Tuning a minibinder against a peptidase S9 domain protein

The starting design is a 69-residue minibinder that sits with one strand and one helix against its target, a peptidase S9 prolyl oligopeptidase catalytic domain-containing protein from Bacillariophycidae. All structures and outcomes here are computed predictions, untested by experiment.

Target sequence: MVALQAPVSDREGAMQQEGYTENIASAEKMVQDGKGQEMVPRSYFWAPITAKRFVDLFSIGGVDDYFSSDYTDDELAQRLQHVGTHPNLHTALVAFSGSDEYIPSHVDRKLLSKRLVDAMNTLCIKDGNNSKNVAELLYLESGNHNLSKGPTDAKIFVDRISEILNQIN

Starting design: MIKKEKVGDITRYYYIDEDGKLALEIYNDSEELARELKELLELAKEKNADLEIGSSYKPGIKLRARYRR

A model of the two together, with the target as the first chain:
């Protein structure tokens, strides 16, 4: 099984920061110049990151931009529907933090969480009597990013994974 | 055994498995959470099941147990 713990849009968060347009243009040029494996300046990101990785996470339409709220349902499905086709994946648990400090305030968090799960289940394979979707939503309304603020959020998260693991033969 | 370090104002708990791989990492002050997550690693092993917990680029909860080949 896989658990996505507190998925957030790296791009939508970055687009709210001063200097985003200049930083992404600079990183894109590095990739075009064959320097994709070189680090961007440390002012661009809180940890060391290559130009290729920076573009993949933070460009509009970047290959690792999976969770942005400004995509249509069809665009989300195109990016996420492979989850439901994975032959050995029992469950993809989407543990969405409803009070995550990194999600922009204009984003409808409950709606986004449902849209992500529905996108992951777009191509779910159903064998005869098996109708179970692969992606499951665990919505933690009080949950912050690292599950440190809600009194039981971390326990709810751990307990649900334990329950799913006990279902796997 | 679970190891602890301070990274600025936050606590990092982590566990290196028997193969020398980083199997668990959290940025959270709860040692109890770190122990519960390590118990999930053992449960996944007992069930002969793969478990992966991933988070976004922000510090969160990461866990990888790969027991199938």
């Amino acid at each position: 099984m896989v658990a996505l713990q507190a998925p957030v849009s790296d791009r939508e968060g970055a687009m709210q920061q001063e200097g985003y347009t200049e930083n992404i243009a600079s990183a894109e040029k590095m990739v075009q110049d064959g320097k994709g494996q070189e680090m961007v300046p440390r002012s661009y990101f809180w940890a060391p990151i290559t130009a290729k990785r920076f573009v993949d996470l933070f460009s509009i339409g970047g290959v690792d931009d999976y969770f942005s709220s400004d995509y249509t349902d069809d665009e989300l499905a195109q990016r996420l529907q492979h989850v439901g086709t994975h032959p050995n994946l029992h469950t993809a648990l989407v543990a969405f933090s409803g009070s995550d400090e990194y999600i922009p305030s204009h984003v409808d968090r409950k709606l986004l969480s449902k849209r992500l799960v529905d996108a992951m289940n777009t191509l779910c394979i159903k064998d005869g009597n098996n109708s179970k979707n692969v992606a499951e939503l665990l919505y933690l309304e009080s949950g912050n990013h690292n599950l440190s603020k809600g009194p039981t959020d971390a326990k709810i998260f751990v307990d649900r994974i334990s329950e799913i693991l006990n279902q796997i033969n | 055994m679970i190891k602890k370090e301070k990274v600025g104002d936050i606590t990092r708990y982590y566990y290196i498995d028997e193969d020398g791989k980083l199997a668990l990492e959290i940025y959270n002050d709860s040692e109890e959470l770190a122990r519960e997550l390590k118990e999930l690693l053992e449960l996944a092993k007992e069930k002969n099941a793969d478990l992966e917990i991933g988070s976004s680029y922000k510090p969160g909860i990461k866990l990888r147990a790969r027991y199938r080949r």

The binder's fourth strand and the residue before it pair with the target's N-terminal strand, with backbone hydrogen bonds from binder D50, E52 and G54 to target M1, A3 and Q5. The binder's helix lays L40, L43 and A44 along target V158, I161, S162 and L165, while binder K47 meets target N166. Beyond the strand, a binder loop reaches target Y102 and H145. Each new design is made from the template, the best design so far, which at first is this one.

The first design swaps L to E at position 40, D to N at position 50 and S to A at position 55. It is predicted to behave as a weaker binder than the template. Positions 50 and 55 keep their contacts. Binder E40 still lies against target V158 and I161 and adds hydrogen bonding to S162. A charge beside these nonpolar residues may cost more than the bonding returns, though the swap is not tested alone.

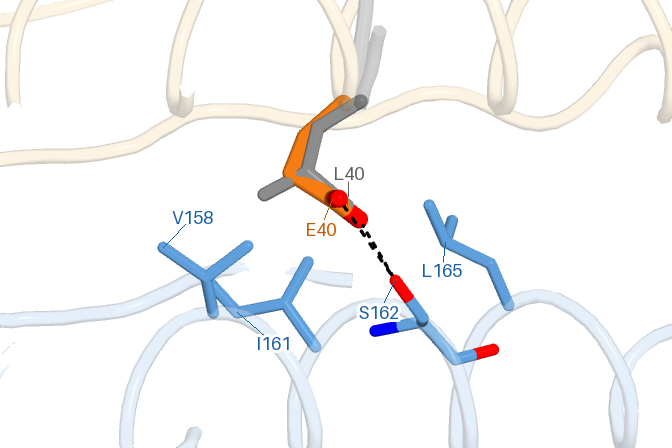
L to E at position 40 near target V158, I161, S162 and L165, with the old side chain gray, the new one orange and target residues blue. Only one of the repeated predictions is pictured each time, with dashes for its possible hydrogen bonds; some don't hold up in repeat predictions, and the text doesn't count them.

The design with A to G at position 49 shows essentially unchanged predicted binding. This loop residue loses its methyl group and its contact with target I168, while binder S56 gains hydrogen bonds elsewhere. The lost contact may be minor or compensated. The template stays.

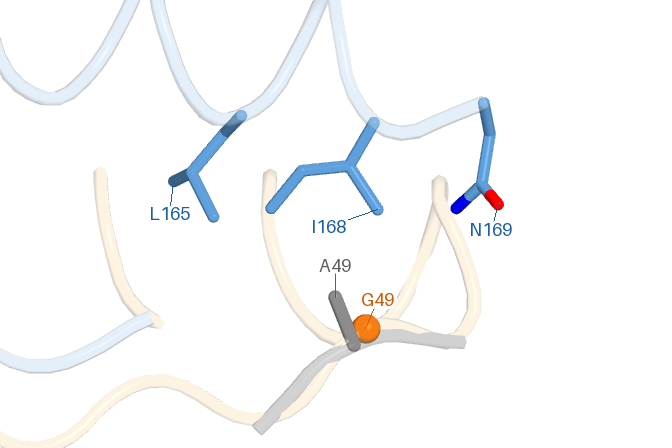
A to G at position 49, near target L165, I168 and N169.

For K to L at position 47, the computed outcome is negative for binding. Lysine touches target N166, and leucine reaches L165 and N169 as well, but binder A44 and A49 lose their hold on target L165 and I168. The new contacts seem to come at the neighbors' expense.

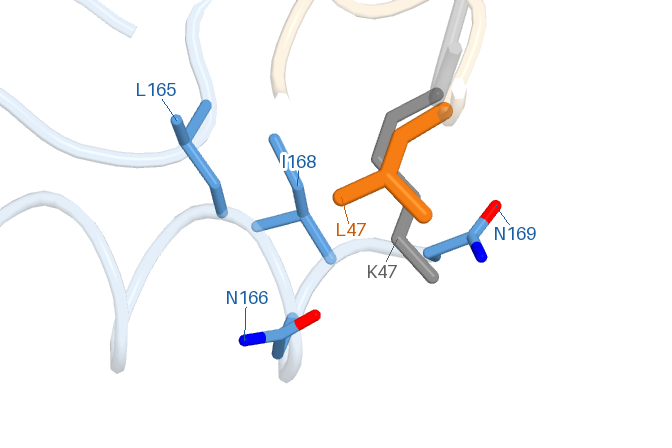
K to L at position 47, beside target L165, N166, I168 and N169.

Next come L to V at position 40, I to F at position 53 and I to W at position 61. This design is predicted to bind far more weakly, and its pose shifts. Binder V40 retains only target I161, F53 on the strand loses target F157, and W61 in the loop gives up target Q5 and F157. All three remain hydrophobic, which suggests that shape matters too.

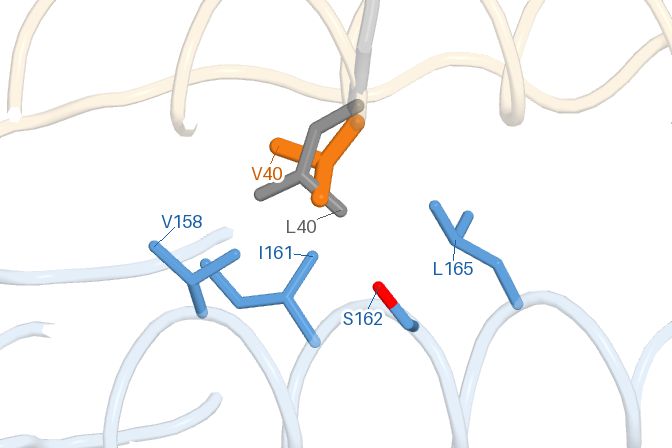
L to V at position 40, with target V158, I161, S162 and L165.

Judged against the template, G to N at position 60 confers greatly diminished predicted binding. The loop glycine only brushes target Q5 and H145, whereas the asparagine grazes target R53 in a shifted pose. Glycine may permit a backbone turn that positions the loop, so a residue with little contact can still matter.

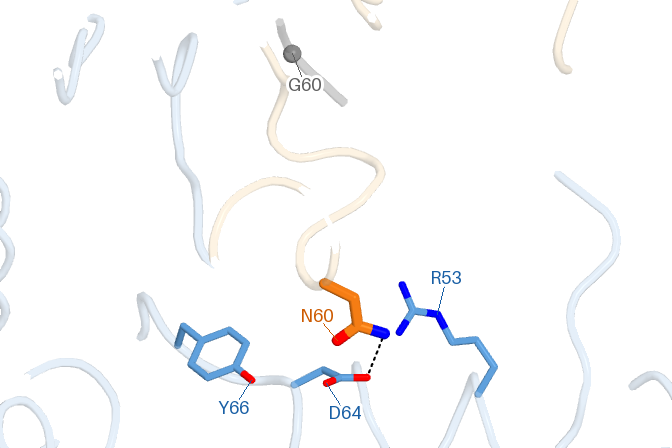
G to N at position 60, with the old binder laid onto the new pose near target R53, D64 and Y66.

A design combining N to D at position 28, L to I at position 43 and K to P at position 47 is modelled as a severely compromised binder. It cannot be placed reliably, so its contacts are unknown. In the template, binder N28 bonds to the backbone of target N146, and positions 43 and 47 meet the target's last helix. Proline may distort the binder's helix, but any of the swaps could contribute.

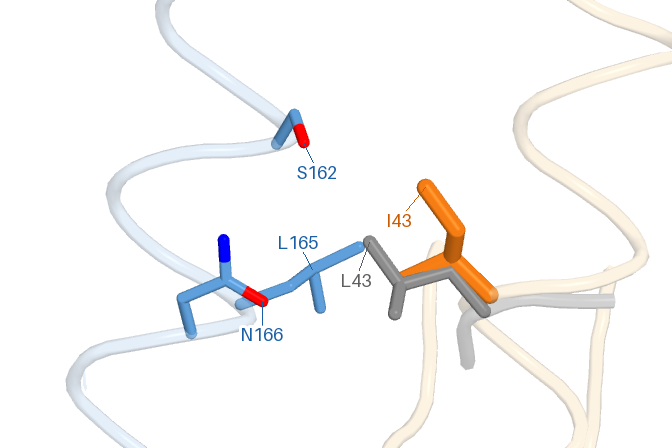
L to I at position 43, with target S162, L165 and N166.

The design with D to Y at position 50 shows about the same predicted binding as the template and is not kept. Backbone bonding to target M1 persists, and the ring adds contact with target V2 to no evident benefit.

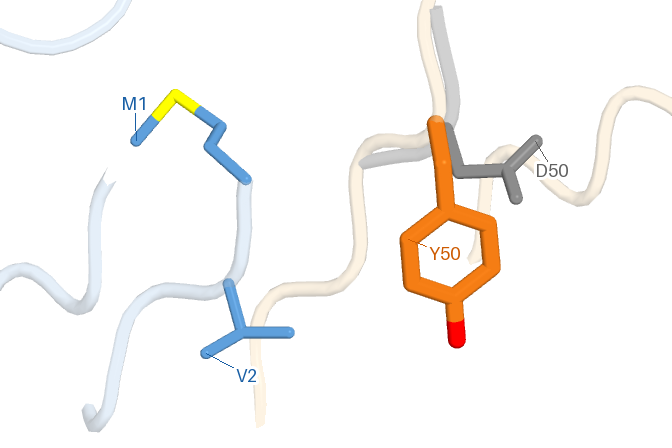
D to Y at position 50, beside target M1 and V2.

For G to D at position 54, the computed outcome is positive for binding. The backbone bonds to target A3 and Q5 remain, and binder E52 now rests against target V2. Aspartate adds no contact of its own, so one possible reason is that replacing flexible glycine steadies the paired strand. This design becomes the template.

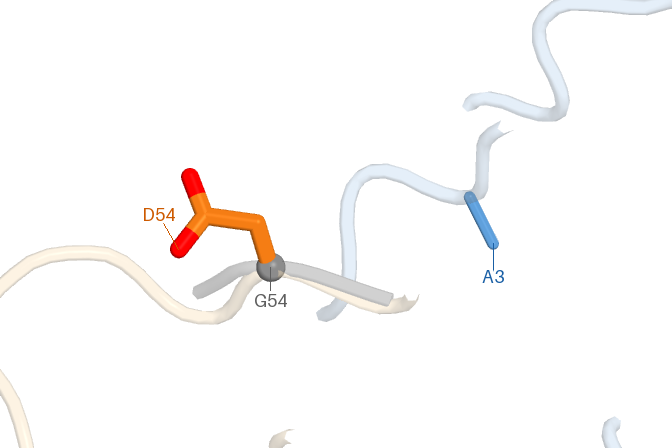
G to D at position 54, beside target A3.

The next design swaps V to I at position 7, K to R at position 47 and K to M at position 62. It is predicted to bind more strongly than the template. Positions 7 and 62 make no lasting target contact before or after. Binder R47 keeps lysine's contact with target N166 and adds hydrogen bonds to the backbone of target L165, N166, I168 and N169. Arginine's broad, positive head suits the exposed carbonyls where a helix ends, making it a plausible but unproven source of the gain. All three swaps join D54 in the template.

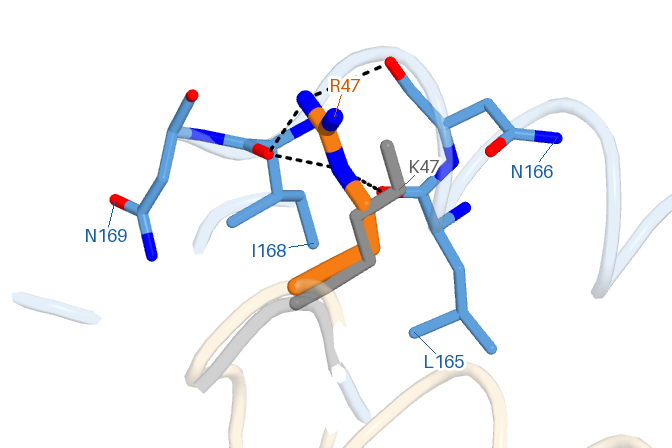
K to R at position 47, with target L165, N166, I168 and N169.

Judged against this template, L to I at position 37, L to V at position 40 and L to K at position 63 confer diminished predicted binding. Position 37 only skims the target either way. Binder V40 no longer reaches target S162, and K63, on the fifth strand, loses leucine's contact with target Q5. Either loss could contribute.

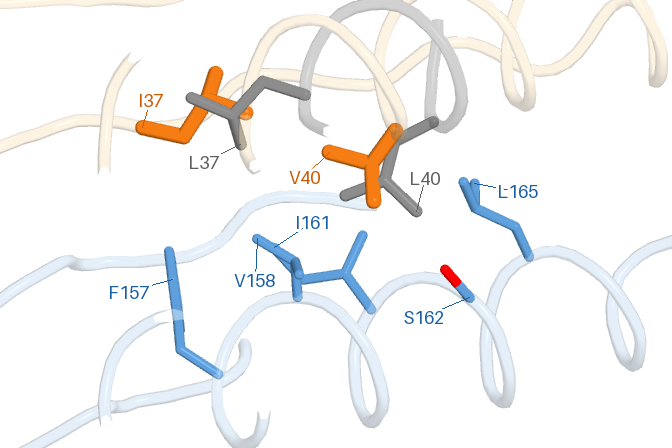
L to V at position 40 and L to I at position 37, near target F157, V158, I161 and S162.

The design with E to G at position 52 is predicted to behave much like the template, which stays. Backbone bonds to target M1 and A3 survive removal of the side chain, so the pairing apparently does not need glutamate.

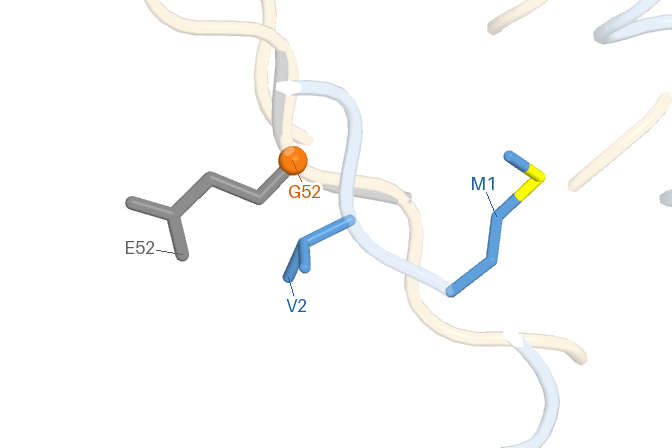
E to G at position 52, beside target M1 and V2.

The design with D to Q at position 50 shows sharply reduced predicted binding. Its backbone still bonds to target M1, but the binder moves, and its I53 and L43 lose target A3 and N166, respectively. The local contacts do not explain this, especially as the earlier template tolerates tyrosine here.

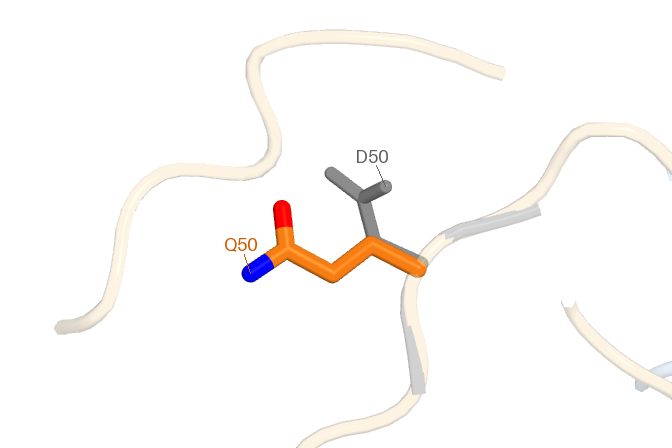
D to Q at position 50 of the binder.

For L to Q at position 40, A to P at position 44 and D to E at position 54, the computed outcome is strongly negative for binding. No dependable arrangement of the complex emerges. In the template, binder L40 and A44 cover target V158, I161 and L165. A polar glutamine and a helix-breaking proline could both disturb that face, and the effect of E54 cannot be separated from theirs.

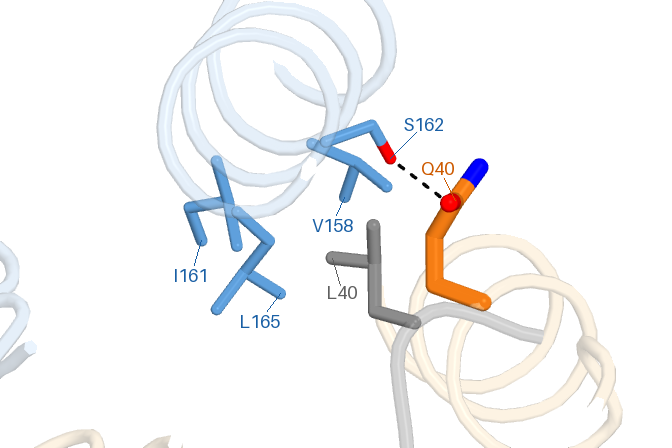
L to Q at position 40, with target V158, I161, S162 and L165.

Another design swaps E to L at position 36, L to S at position 43 and R to Y at position 47. It is expected to bind far more weakly, in an altered pose. Position 36 extends its contact from target V158 to A154 and K155, but the small S43 lets go of the target helix. Binder Y47 touches target L165 and N166 without arginine's hydrogen bonds. These losses probably outweigh the added packing.

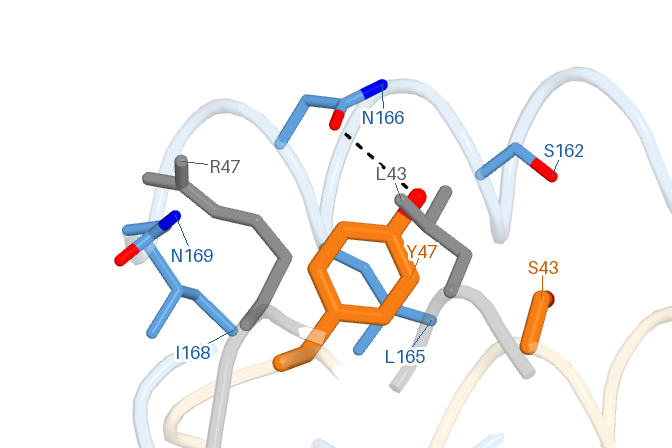
R to Y at position 47 and L to S at position 43, near target S162, L165, N166 and N169.

Judged against the template, A to V at position 44, D to Y at position 54 and L to N at position 63 confer much weaker predicted binding. Binder Y54 keeps the strand pairing and adds contact with target V2 and L4. However, the pose changes, V44 scarcely meets target L165, N63 loses target Q5, and binder R47 sheds some hydrogen bonds. Extra bulk at 44 or 54 may push the helices out of alignment.

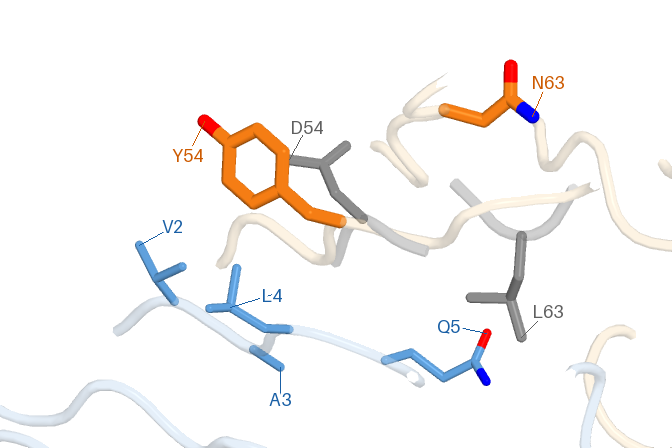
D to Y at position 54 and L to N at position 63, along target V2, A3, L4 and Q5.

The design with K to A at position 58 is modelled as roughly equivalent to the template and is not kept. This loop residue loses a salt bridge to target D10 but still touches target Y102 and H145. The bridge seems to add little, perhaps because water competes for both charges.

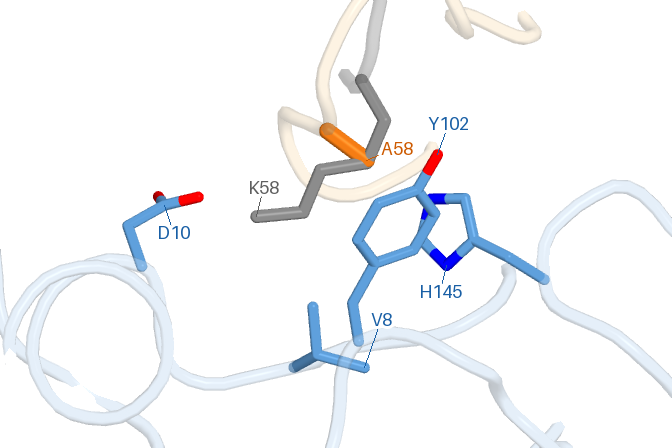
K to A at position 58, among target V8, D10, Y102 and H145.

The design with E to D at position 52 shows improved predicted binding. The shorter side chain keeps its charge, the backbone bonds to target M1 and A3 remain, and binder I61 loses a contact with target Y102. These contacts do not account for the gain. The swap is carried forward.

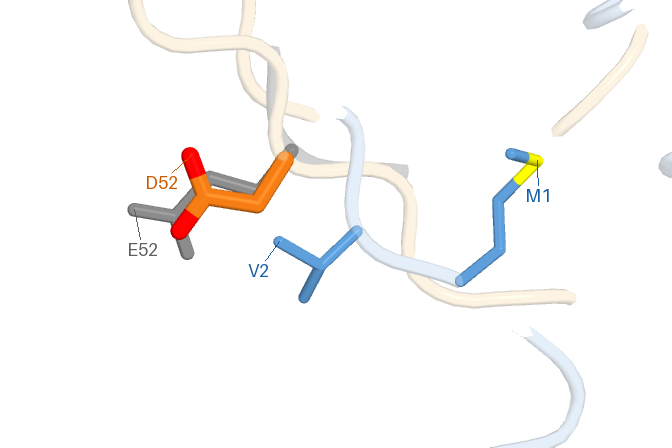
E to D at position 52, beside target M1 and V2.

This is the best design overall, predicted to bind far better than the start and with a confidently modelled interface. It carries V to I at position 7, K to R at position 47, E to D at position 52, G to D at position 54 and K to M at position 62.

Final design: MIKKEKIGDITRYYYIDEDGKLALEIYNDSEELARELKELLELAKERNADLDIDSSYKPGIMLRARYRR

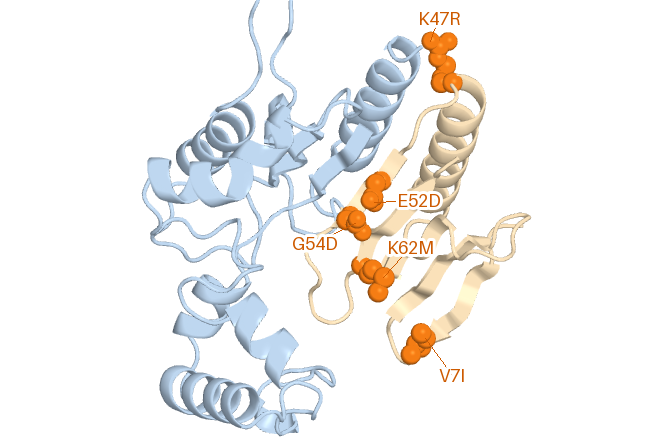
The whole final complex, with the target pale blue, the binder pale orange and side chains that differ from the start as orange spheres.

Against this target, the predictions favor a binder that pairs with the N-terminal strand and covers the last helix. Binder positions 50, 52 and 54 do the pairing through their backbone. Aspartate is preferred at 52 and 54 and does as well as anything tried at 50. Facing the target helix, the favored set is leucine at 40 and 43, a small alanine at 44 and isoleucine at 53, with arginine at 47 to bond to the backbone where that helix ends. Binder N28 bonds to target N146, L63 rests on target Q5, and position 60 is best left as glycine, while the charge at 58 appears optional.

The predictions disfavor leucine at 47, glutamine at 50 and asparagine at 60, each tested alone. With less certainty, because the swaps come in groups, they also argue against smaller or polar residues at 40 and 43, proline in the helix, large aromatics at 53, 54 and 61, and polar residues at 63.